# Reshaping a nanobody against a RelE/ParE family toxin

The target, a type II toxin-antitoxin system RelE/ParE family toxin from Sphaerotilaceae: MRARWTREARAQLKHQVHYLAERNRQAADRLYLDAHAAADLIARHPEFGRPIDPRVREWGIGREKRYLLRYVPKALVVDIVEFWHTAQERSLPA

The starting nanobody: QVQLQESGGGLVQAGGSLRLSCAASGSISSSTPMGWYRQAPGKQREFVAISHSDQIRYAGSVKGRFTISRDNAKNTVYLQMNSLEPEDTAVYYCNVIRNSRDYWGQGTQVTVSA

Structure prediction before any mutation:
Amino acid sequence: MRARWTREARAQLKHQVHYLAERNRQAADRLYLDAHAAADLIARHPEFGRPIDPRVREWGIGREKRYLLRYVPKALVVDIVEFWHTAQERSLPA
Amino acid sequence: QVQLQESGGGLVQAGGSLRLSCAASGSISSSTPMGWYRQAPGKQREFVAISHSDQIRYAGSVKGRFTISRDNAKNTVYLQMNSLEPEDTAVYYCNVIRNSRDYWGQGTQVTVSA
Repeated sequence: MRARWTREARAQLKHQVHYLAERNRQAADRLYLDAHAAADLIARHPEFGRPIDPRVREWGIGREKRYLLRYVPKALVVDIVEFWHTAQERSLPA
Repeated sequence: QVQLQESGGGLVQAGGSLRLSCAASGSISSSTPMGWYRQAPGKQREFVAISHSDQIRYAGSVKGRFTISRDNAKNTVYLQMNSLEPEDTAVYYCNVIRNSRDYWGQGTQVTVSA
């Protein structure tokens, strides 16, 4: 099974990588690589993430799950639908 | 490129314990997924345990008996195997996922006798 990033999720990752790069370029490069490694992991094992509704699952990235990746398992792919920093203000599930 | 070296396999009686180690070289970070798979004769390679960003997952057949841990300073992942059963007999492989690619070690044989 392969990971497929939606346009919105790609933009969210890009935003977080650029935001971090202003403070620490090496950490930003690592975040980019780690986000894709996480997507590859859940594509291999779609059941690993925490279910948040009947279709959507969630997987943490970084220390203390500082970043969250949401995905939808499909027949042949796993759609990565959201990526965000947990401390930033957006509509986070509880 | 990532190079992986497993160690710690061997022969043990049922109910015994072994600890596997896997040292990784090359370009990995503390958030790189590292884990263990195994392959018994005549079977497909199966998932055993994975560690990623303080998130741990186990195959149902080993949950409660096996413990994965990692030392990020040494780029090393461990698998503590307790209460071993003959059905745990397999070659155990270390795995790292990087750049959409799986990296595998050569494997270490674990044999559990009745």

The site ran along a helical face of the toxin, from Arg30 to Phe48, and across to the strand and loop spanning Trp59 to Lys65. Numbering is sequential along each chain rather than following an antibody scheme. All structures and outcomes here were computed, and no affinity was measured.

## CDR1 and the toxin's Asp34

The first candidate carried T32L, which, the way I see it, was a non-event for predicted binding. The binder's Thr32 had only grazed the toxin's Asp34, and leucine merely brushed Leu33, Asp34 and Ala37. Neither side chain was much engaged, and the starting nanobody remained the working design.

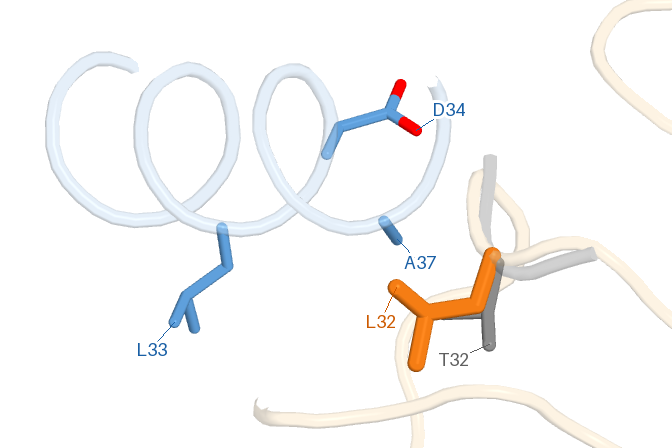
T32L near the toxin's Leu33, Asp34 and Ala37, with the old side chain gray, the new one orange and target residues blue. Here and below, any dashes link polar atoms that lie close in one sampled model; the text counts only contacts that most of the models share.

For this binder, S29W was also neutral in the predictions. Ser29 had hydrogen-bonded to the toxin's Asp34, whereas tryptophan leaned against Arg30, and two other binder serines lost packing contacts. The new surface may simply have offset the losses. Ser29 stayed.

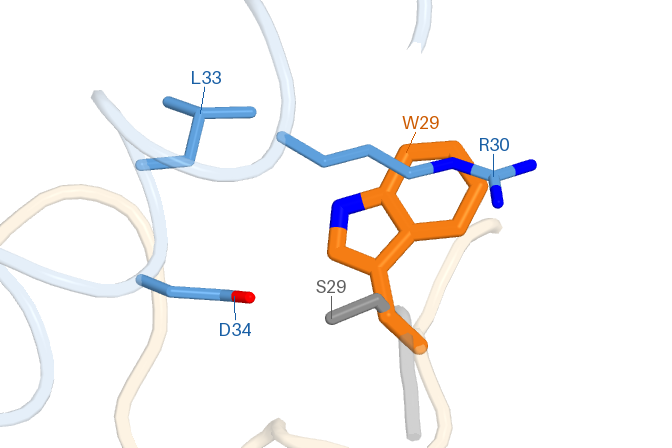
S29W with the toxin's Arg30, Leu33 and Asp34.

## Around the toxin's Leu41 and Phe48

What R57Y and I97Y produced together was far weaker predicted binding. In CDR2, Arg57 had hydrogen-bonded to the backbone of the toxin's Phe48 and lain against Phe48 and Trp59. In CDR3, Ile97 had rested on the toxin's Leu41 and Arg44. The double tyrosine could not be placed reliably, so no contacts explained its rejection.

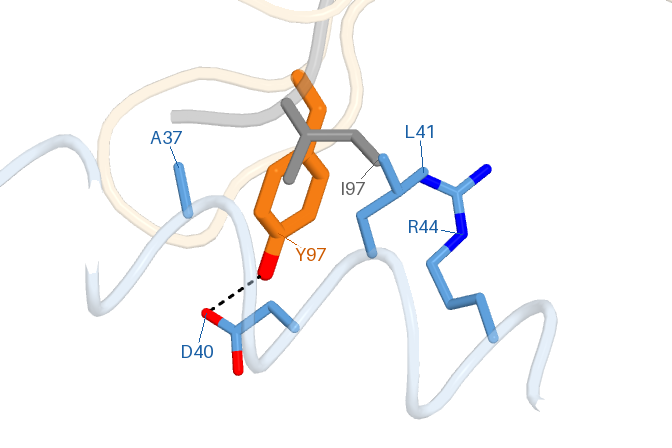
I97Y with the toxin's Ala37, Asp40, Leu41 and Arg44.

Once R57K and I97F were introduced, the modelled interaction weakened. Lysine kept arginine's contacts, but Phe97 left the toxin's Leu41 for Ala37 and Asp40 while still touching Arg44. The binder's Ser100 also lost its hydrogen bonds to Asp40. I suspect the ring fitted poorly, though the pairing prevented a firm verdict. Neither replacement was kept.

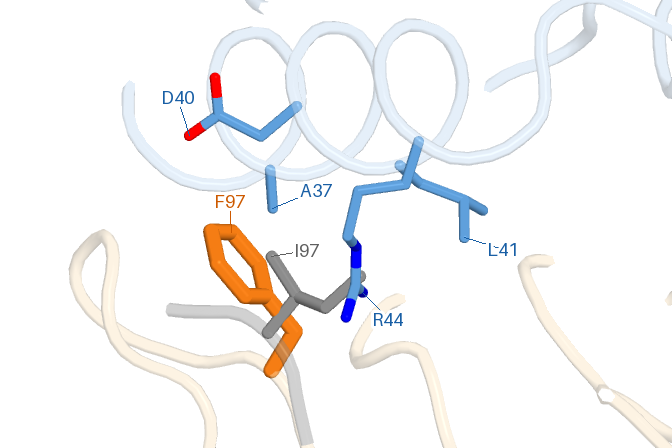
I97F with the toxin's Ala37, Asp40, Leu41 and Arg44.

On a quick pass, H52F with I97L seemed to help predicted binding. Phenylalanine gave up histidine's hydrogen bond to the toxin's Trp59 and its contact with Ile61, but stayed against Ala38, Leu41 and Trp59, a nonpolar patch that plausibly suited it. Leu97 retained Leu41 and Arg44 and added Asp40. Nearby, the binder's Ser53 switched its hydrogen bond from the toxin's Gly62 to Asp34, and the Ser100 backbone gained one to Arg44. The pair entered the working design with the credit shared.

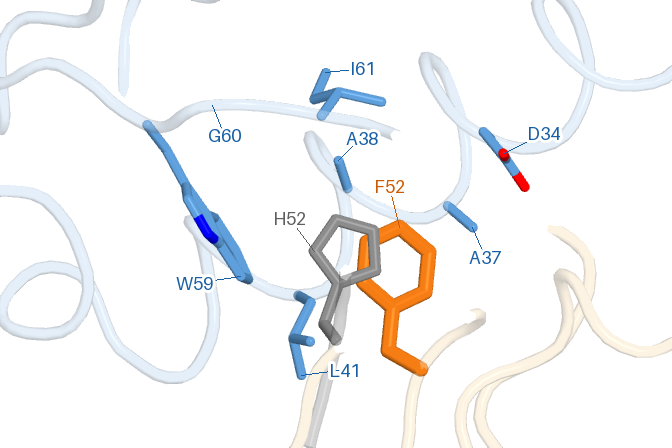
H52F among toxin residues including Ala38, Leu41, Trp59 and Ile61.

## The flanks of the site

From what the model said, S31A likely diminished binding. By this point the binder's Ser31 both touched the toxin's Leu33 and Asp34 and hydrogen-bonded to Asp34. Alanine preserved the packing but had no hydroxyl to offer the carboxylate, so the missing bond was the probable cost. Ser31 stayed.

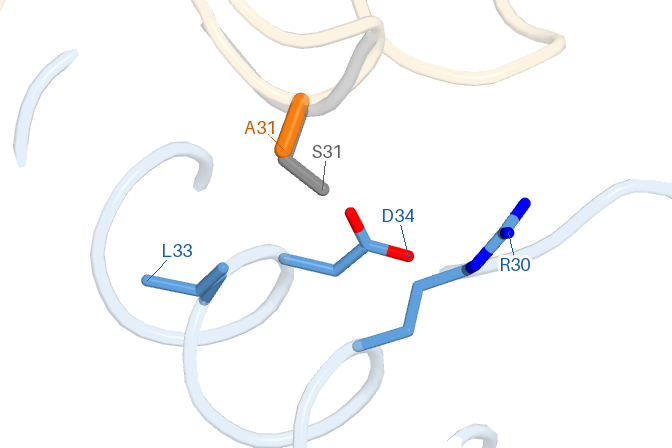
S31A with the toxin's Arg30, Leu33 and Asp34.

I read R57I as a gain for predicted binding. In the working design, Arg57 had touched only the toxin's Phe48 and bonded to its backbone. Isoleucine surrendered that bond but nestled against both Phe48 and Trp59, while the binder's Asp102 gained packing against Arg44. A compact hydrocarbon apparently suited these aromatic rings better than a long, charged chain did. Ile57 was carried forward.

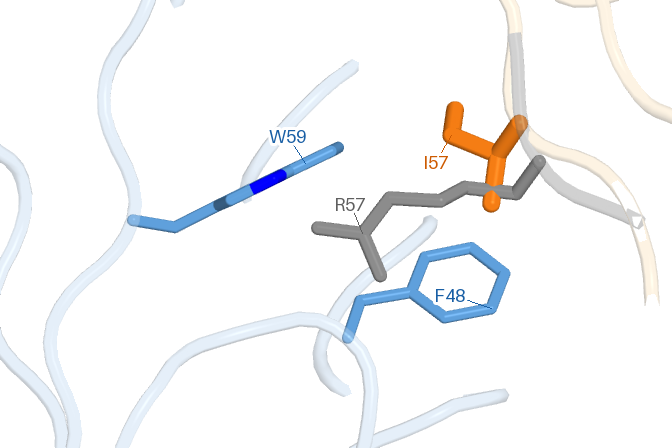
R57I beside the toxin's Phe48 and Trp59.

For this binder, S31Y with L97T was predicted to hinder binding severely. Tyr31 still touched the toxin's Leu33 and Asp34, but its hydrogen bond went to Arg30 instead of Asp34. Thr97 bonded to Arg44 yet lost Leu41, as did the binder's Pro33. New polar contacts seemed poor compensation for uncovering that leucine, although either replacement could have been responsible. Both were dropped.

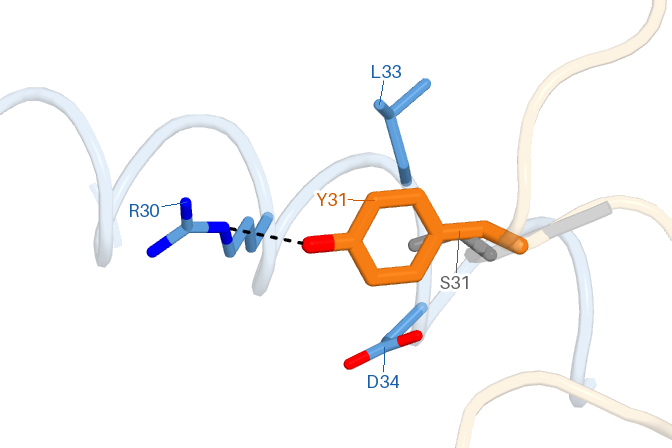
S31Y with the toxin's Arg30, Leu33 and Asp34.

What D54E produced was essentially unaltered predicted binding. The binder's Asp54 had touched the toxin's Arg63 and hydrogen-bonded to its backbone, and the longer glutamate traded that bond for a salt bridge with the same residue. The exchange looked roughly even, so Asp54 remained.

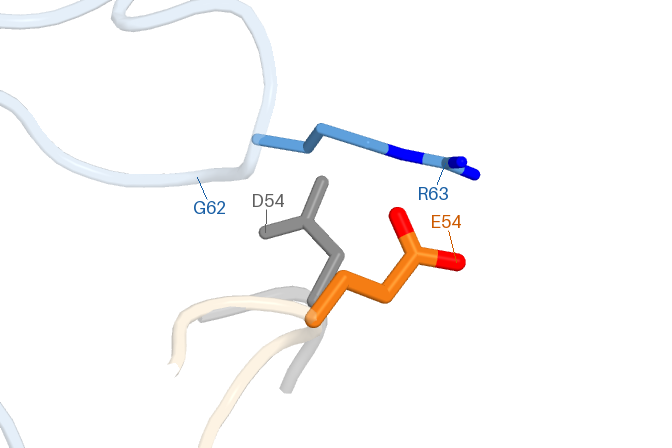
D54E beside the toxin's Gly62 and Arg63.

## The central helix and its acidic residues

Once F52Y and S100T were introduced, the computed interaction weakened. Tyr52 hydrogen-bonded to the toxin's Trp59 instead of packing against it, while keeping Ala38 and Leu41. Thr100 retained the backbone bonds to the toxin's Asp40 and Arg44 but lost serine's side-chain bond to Asp40. Both were chemically modest changes that could have disturbed a close fit, and neither was kept.

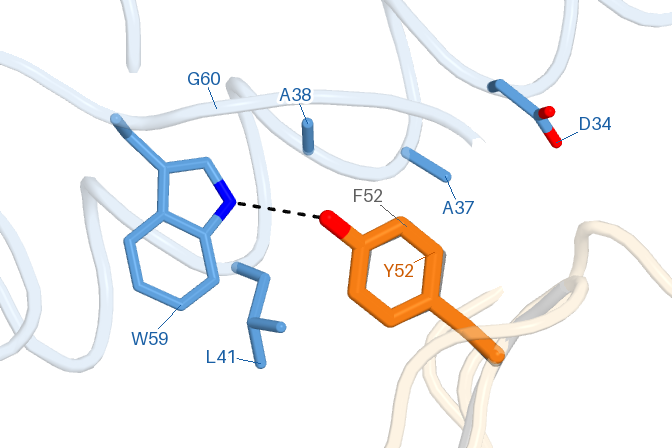
F52Y among toxin residues including Ala38, Leu41 and Trp59.

At first glance, S100Y alone seemed to hurt predicted binding. The ring lay against the toxin's Asp40, but serine's side-chain and backbone bonds to that residue vanished, leaving the backbone bond to Arg44. A new salt bridge from the binder's Asp54 to the toxin's Arg30 did not make up the difference. Ser100 stayed, probably favored because its short reach placed a hydroxyl beside the carboxylate.

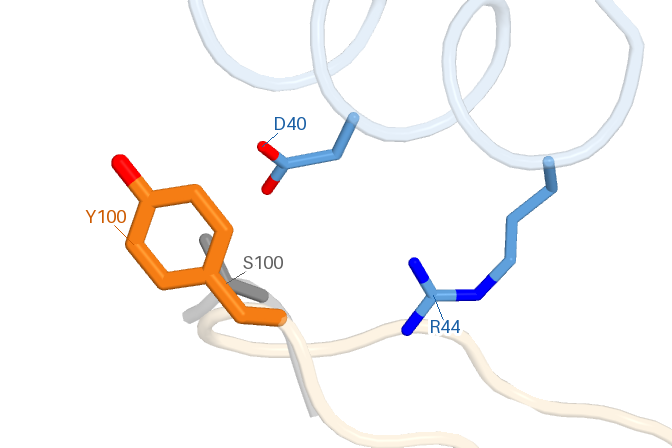
S100Y with the toxin's Asp40 and Arg44.

According to the model, S31G with I57V likely diminished binding. Gly31 lost the hydrogen bond to the toxin's Asp34 and only skimmed the helix, while Val57 held Phe48 but no longer reached Trp59. The loss of the hydroxyl echoed the alanine result, though the shorter valine may also have contributed. The working design was unchanged.

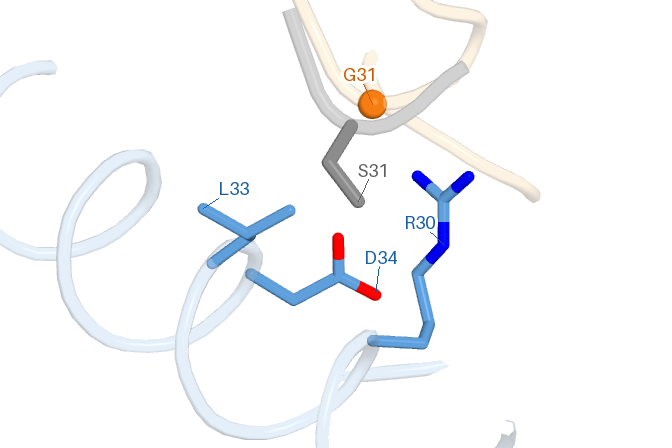
S31G near the toxin's Arg30, Leu33 and Asp34.

As I see it, S53A with L97D was a large loss for predicted binding. No trustworthy arrangement of the complex emerged, so any explanation was a guess. Alanine removed the hydroxyl that had bonded to the toxin's Asp34, and aspartate put a negative charge where leucine had met Leu41 and the already negative Asp40. Both were discarded.

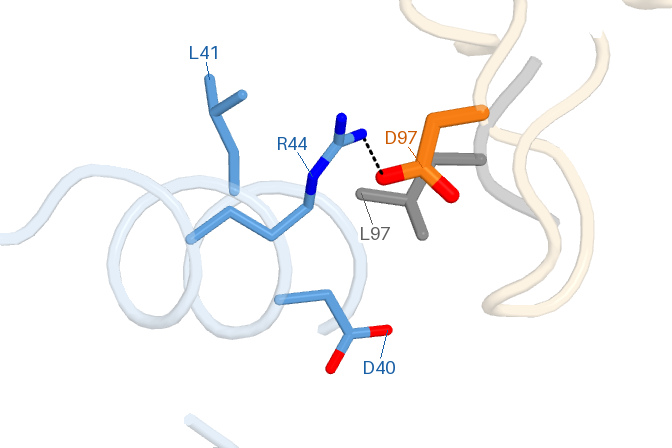
L97D with the toxin's Asp40, Leu41 and Arg44.

For this binder, F52M with L97F hindered modelled binding badly. Met52 reached the toxin's Ala37, Ala38 and Leu41 but let go of Trp59. Phe97 again missed Leu41, and the binder's Pro33 lost both Ala37 and Leu41. The nonpolar center appeared to have loosened, though the blame could not be divided. Phe52 and Leu97 stayed.

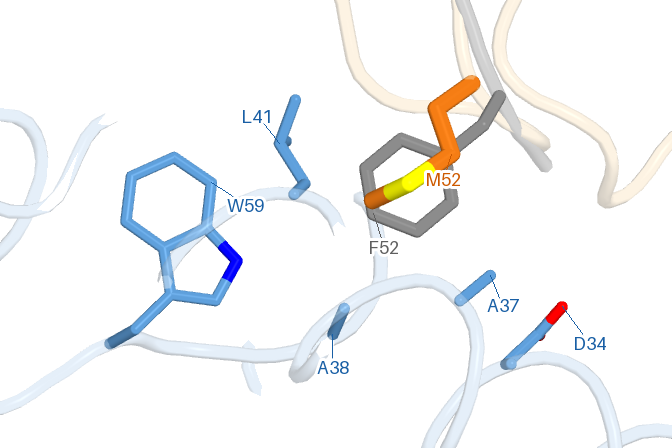
F52M among the toxin's Asp34, Ala37, Ala38, Leu41 and Trp59.

## CDR2 and the toxin's Arg63 loop

What S53K and D54G produced was tighter predicted binding. Where serine had hydrogen-bonded to the toxin's Asp34, Lys53 lay against it and formed a salt bridge, while also making a backbone-to-backbone bond with Arg63. Gly54 gave up aspartate's bond and scarcely met Arg63, and the binder's Phe52 gained Asp34 and Ile61. Glycine's flexibility may have let the loop settle around the new charge pair. Both joined the working design, their separate contributions unknown.

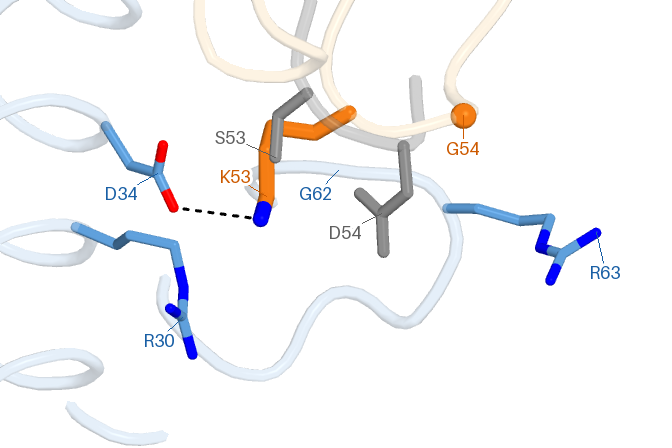
S53K and D54G with the toxin's Arg30, Asp34, Gly62 and Arg63.

Once G54P and I57D were introduced, the predicted interaction weakened sharply. Proline touched the toxin's Gly62 and Lys65, which glycine had not, but Phe52 lost its newly gained contacts and Pro33 lost Leu41. Asp57 met the toxin's Phe48, as isoleucine by then did, but brought a charge to an aromatic surface. That mismatch or a stiffened loop could have been responsible, and neither replacement was kept.

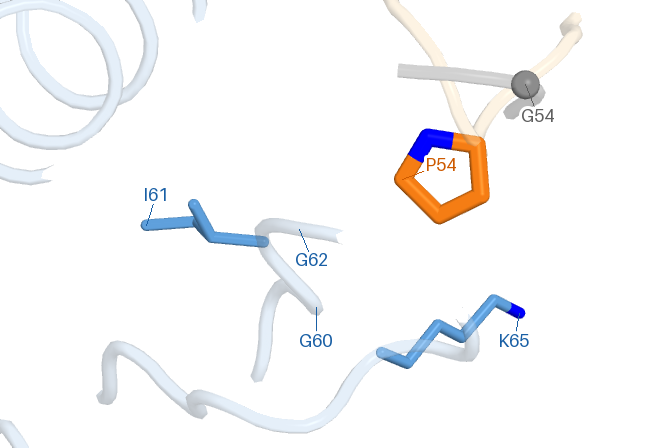
G54P with the toxin's Gly60, Ile61, Gly62 and Lys65, the old binder laid onto the new pose.

On a quick look, K53A with I57R seemed to hurt predicted binding. Ala53 kept the backbone bond to the toxin's Arg63 but lost the salt bridge and packing with Asp34. Arg57 recovered its bond to the Phe48 backbone and touched Trp59, yet arginine had already fared worse than isoleucine there. Both changes may have cost something, and both were rejected.

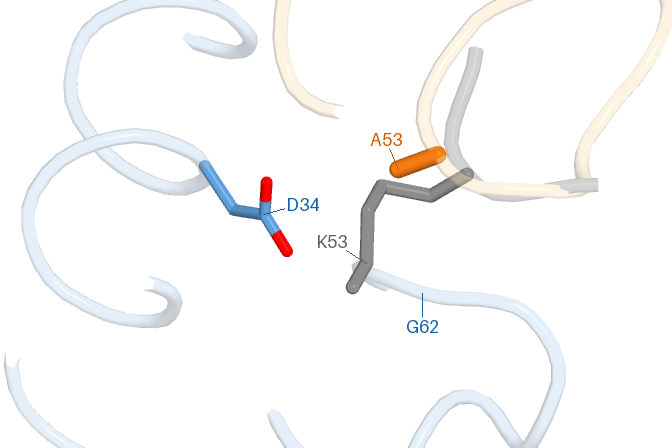
K53A with the toxin's Asp34 and Gly62.

## What this toxin wants from a binder

The best design carried H52F, S53K, D54G, R57I and I97L, and was predicted to bind far better than the start, with a confidently modelled interface.

Its sequence: QVQLQESGGGLVQAGGSLRLSCAASGSISSSTPMGWYRQAPGKQREFVAISFKGQIIYAGSVKGRFTISRDNAKNTVYLQMNSLEPEDTAVYYCNVLRNSRDYWGQGTQVTVSA

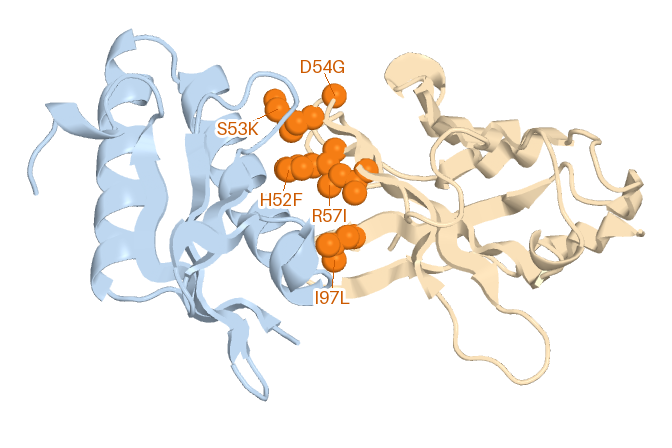
The final complex, with the toxin pale blue, the binder pale orange and side chains that differ from the start as orange spheres.

The predictions favored a nonpolar center, with the binder's Phe52 against the toxin's Ala38, Leu41 and Trp59, Leu97 against Leu41, and Ile57 against Phe48. Of these, only the isoleucine was introduced alone. The binder's Pro33, Phe47 and Ile50 completed that surface, but were never varied.

Around it, the predictions favored well-placed polar partners: the small hydroxyls of Ser31 and Ser100 for the toxin's Asp34 and Asp40, and Lys53, accompanied by Gly54, for Asp34. The untested Tyr37, Gln55 and Asp102 supplied bonds to the toxin's His45, the backbone around Gly60, and Arg44, respectively. Binder positions 29 and 32 tolerated larger side chains without benefit.

The predictions argued against removing the hydroxyl at binder position 31 or enlarging Ser100. With the caveat that these came in pairs, they also disfavored aromatic, polar or acidic residues at 97, acid at 57 and proline at 54. Several losing candidates made new hydrogen bonds or salt bridges while losing contact with the toxin's Leu41, which suggested keeping that leucine covered before adding bonds at the rim.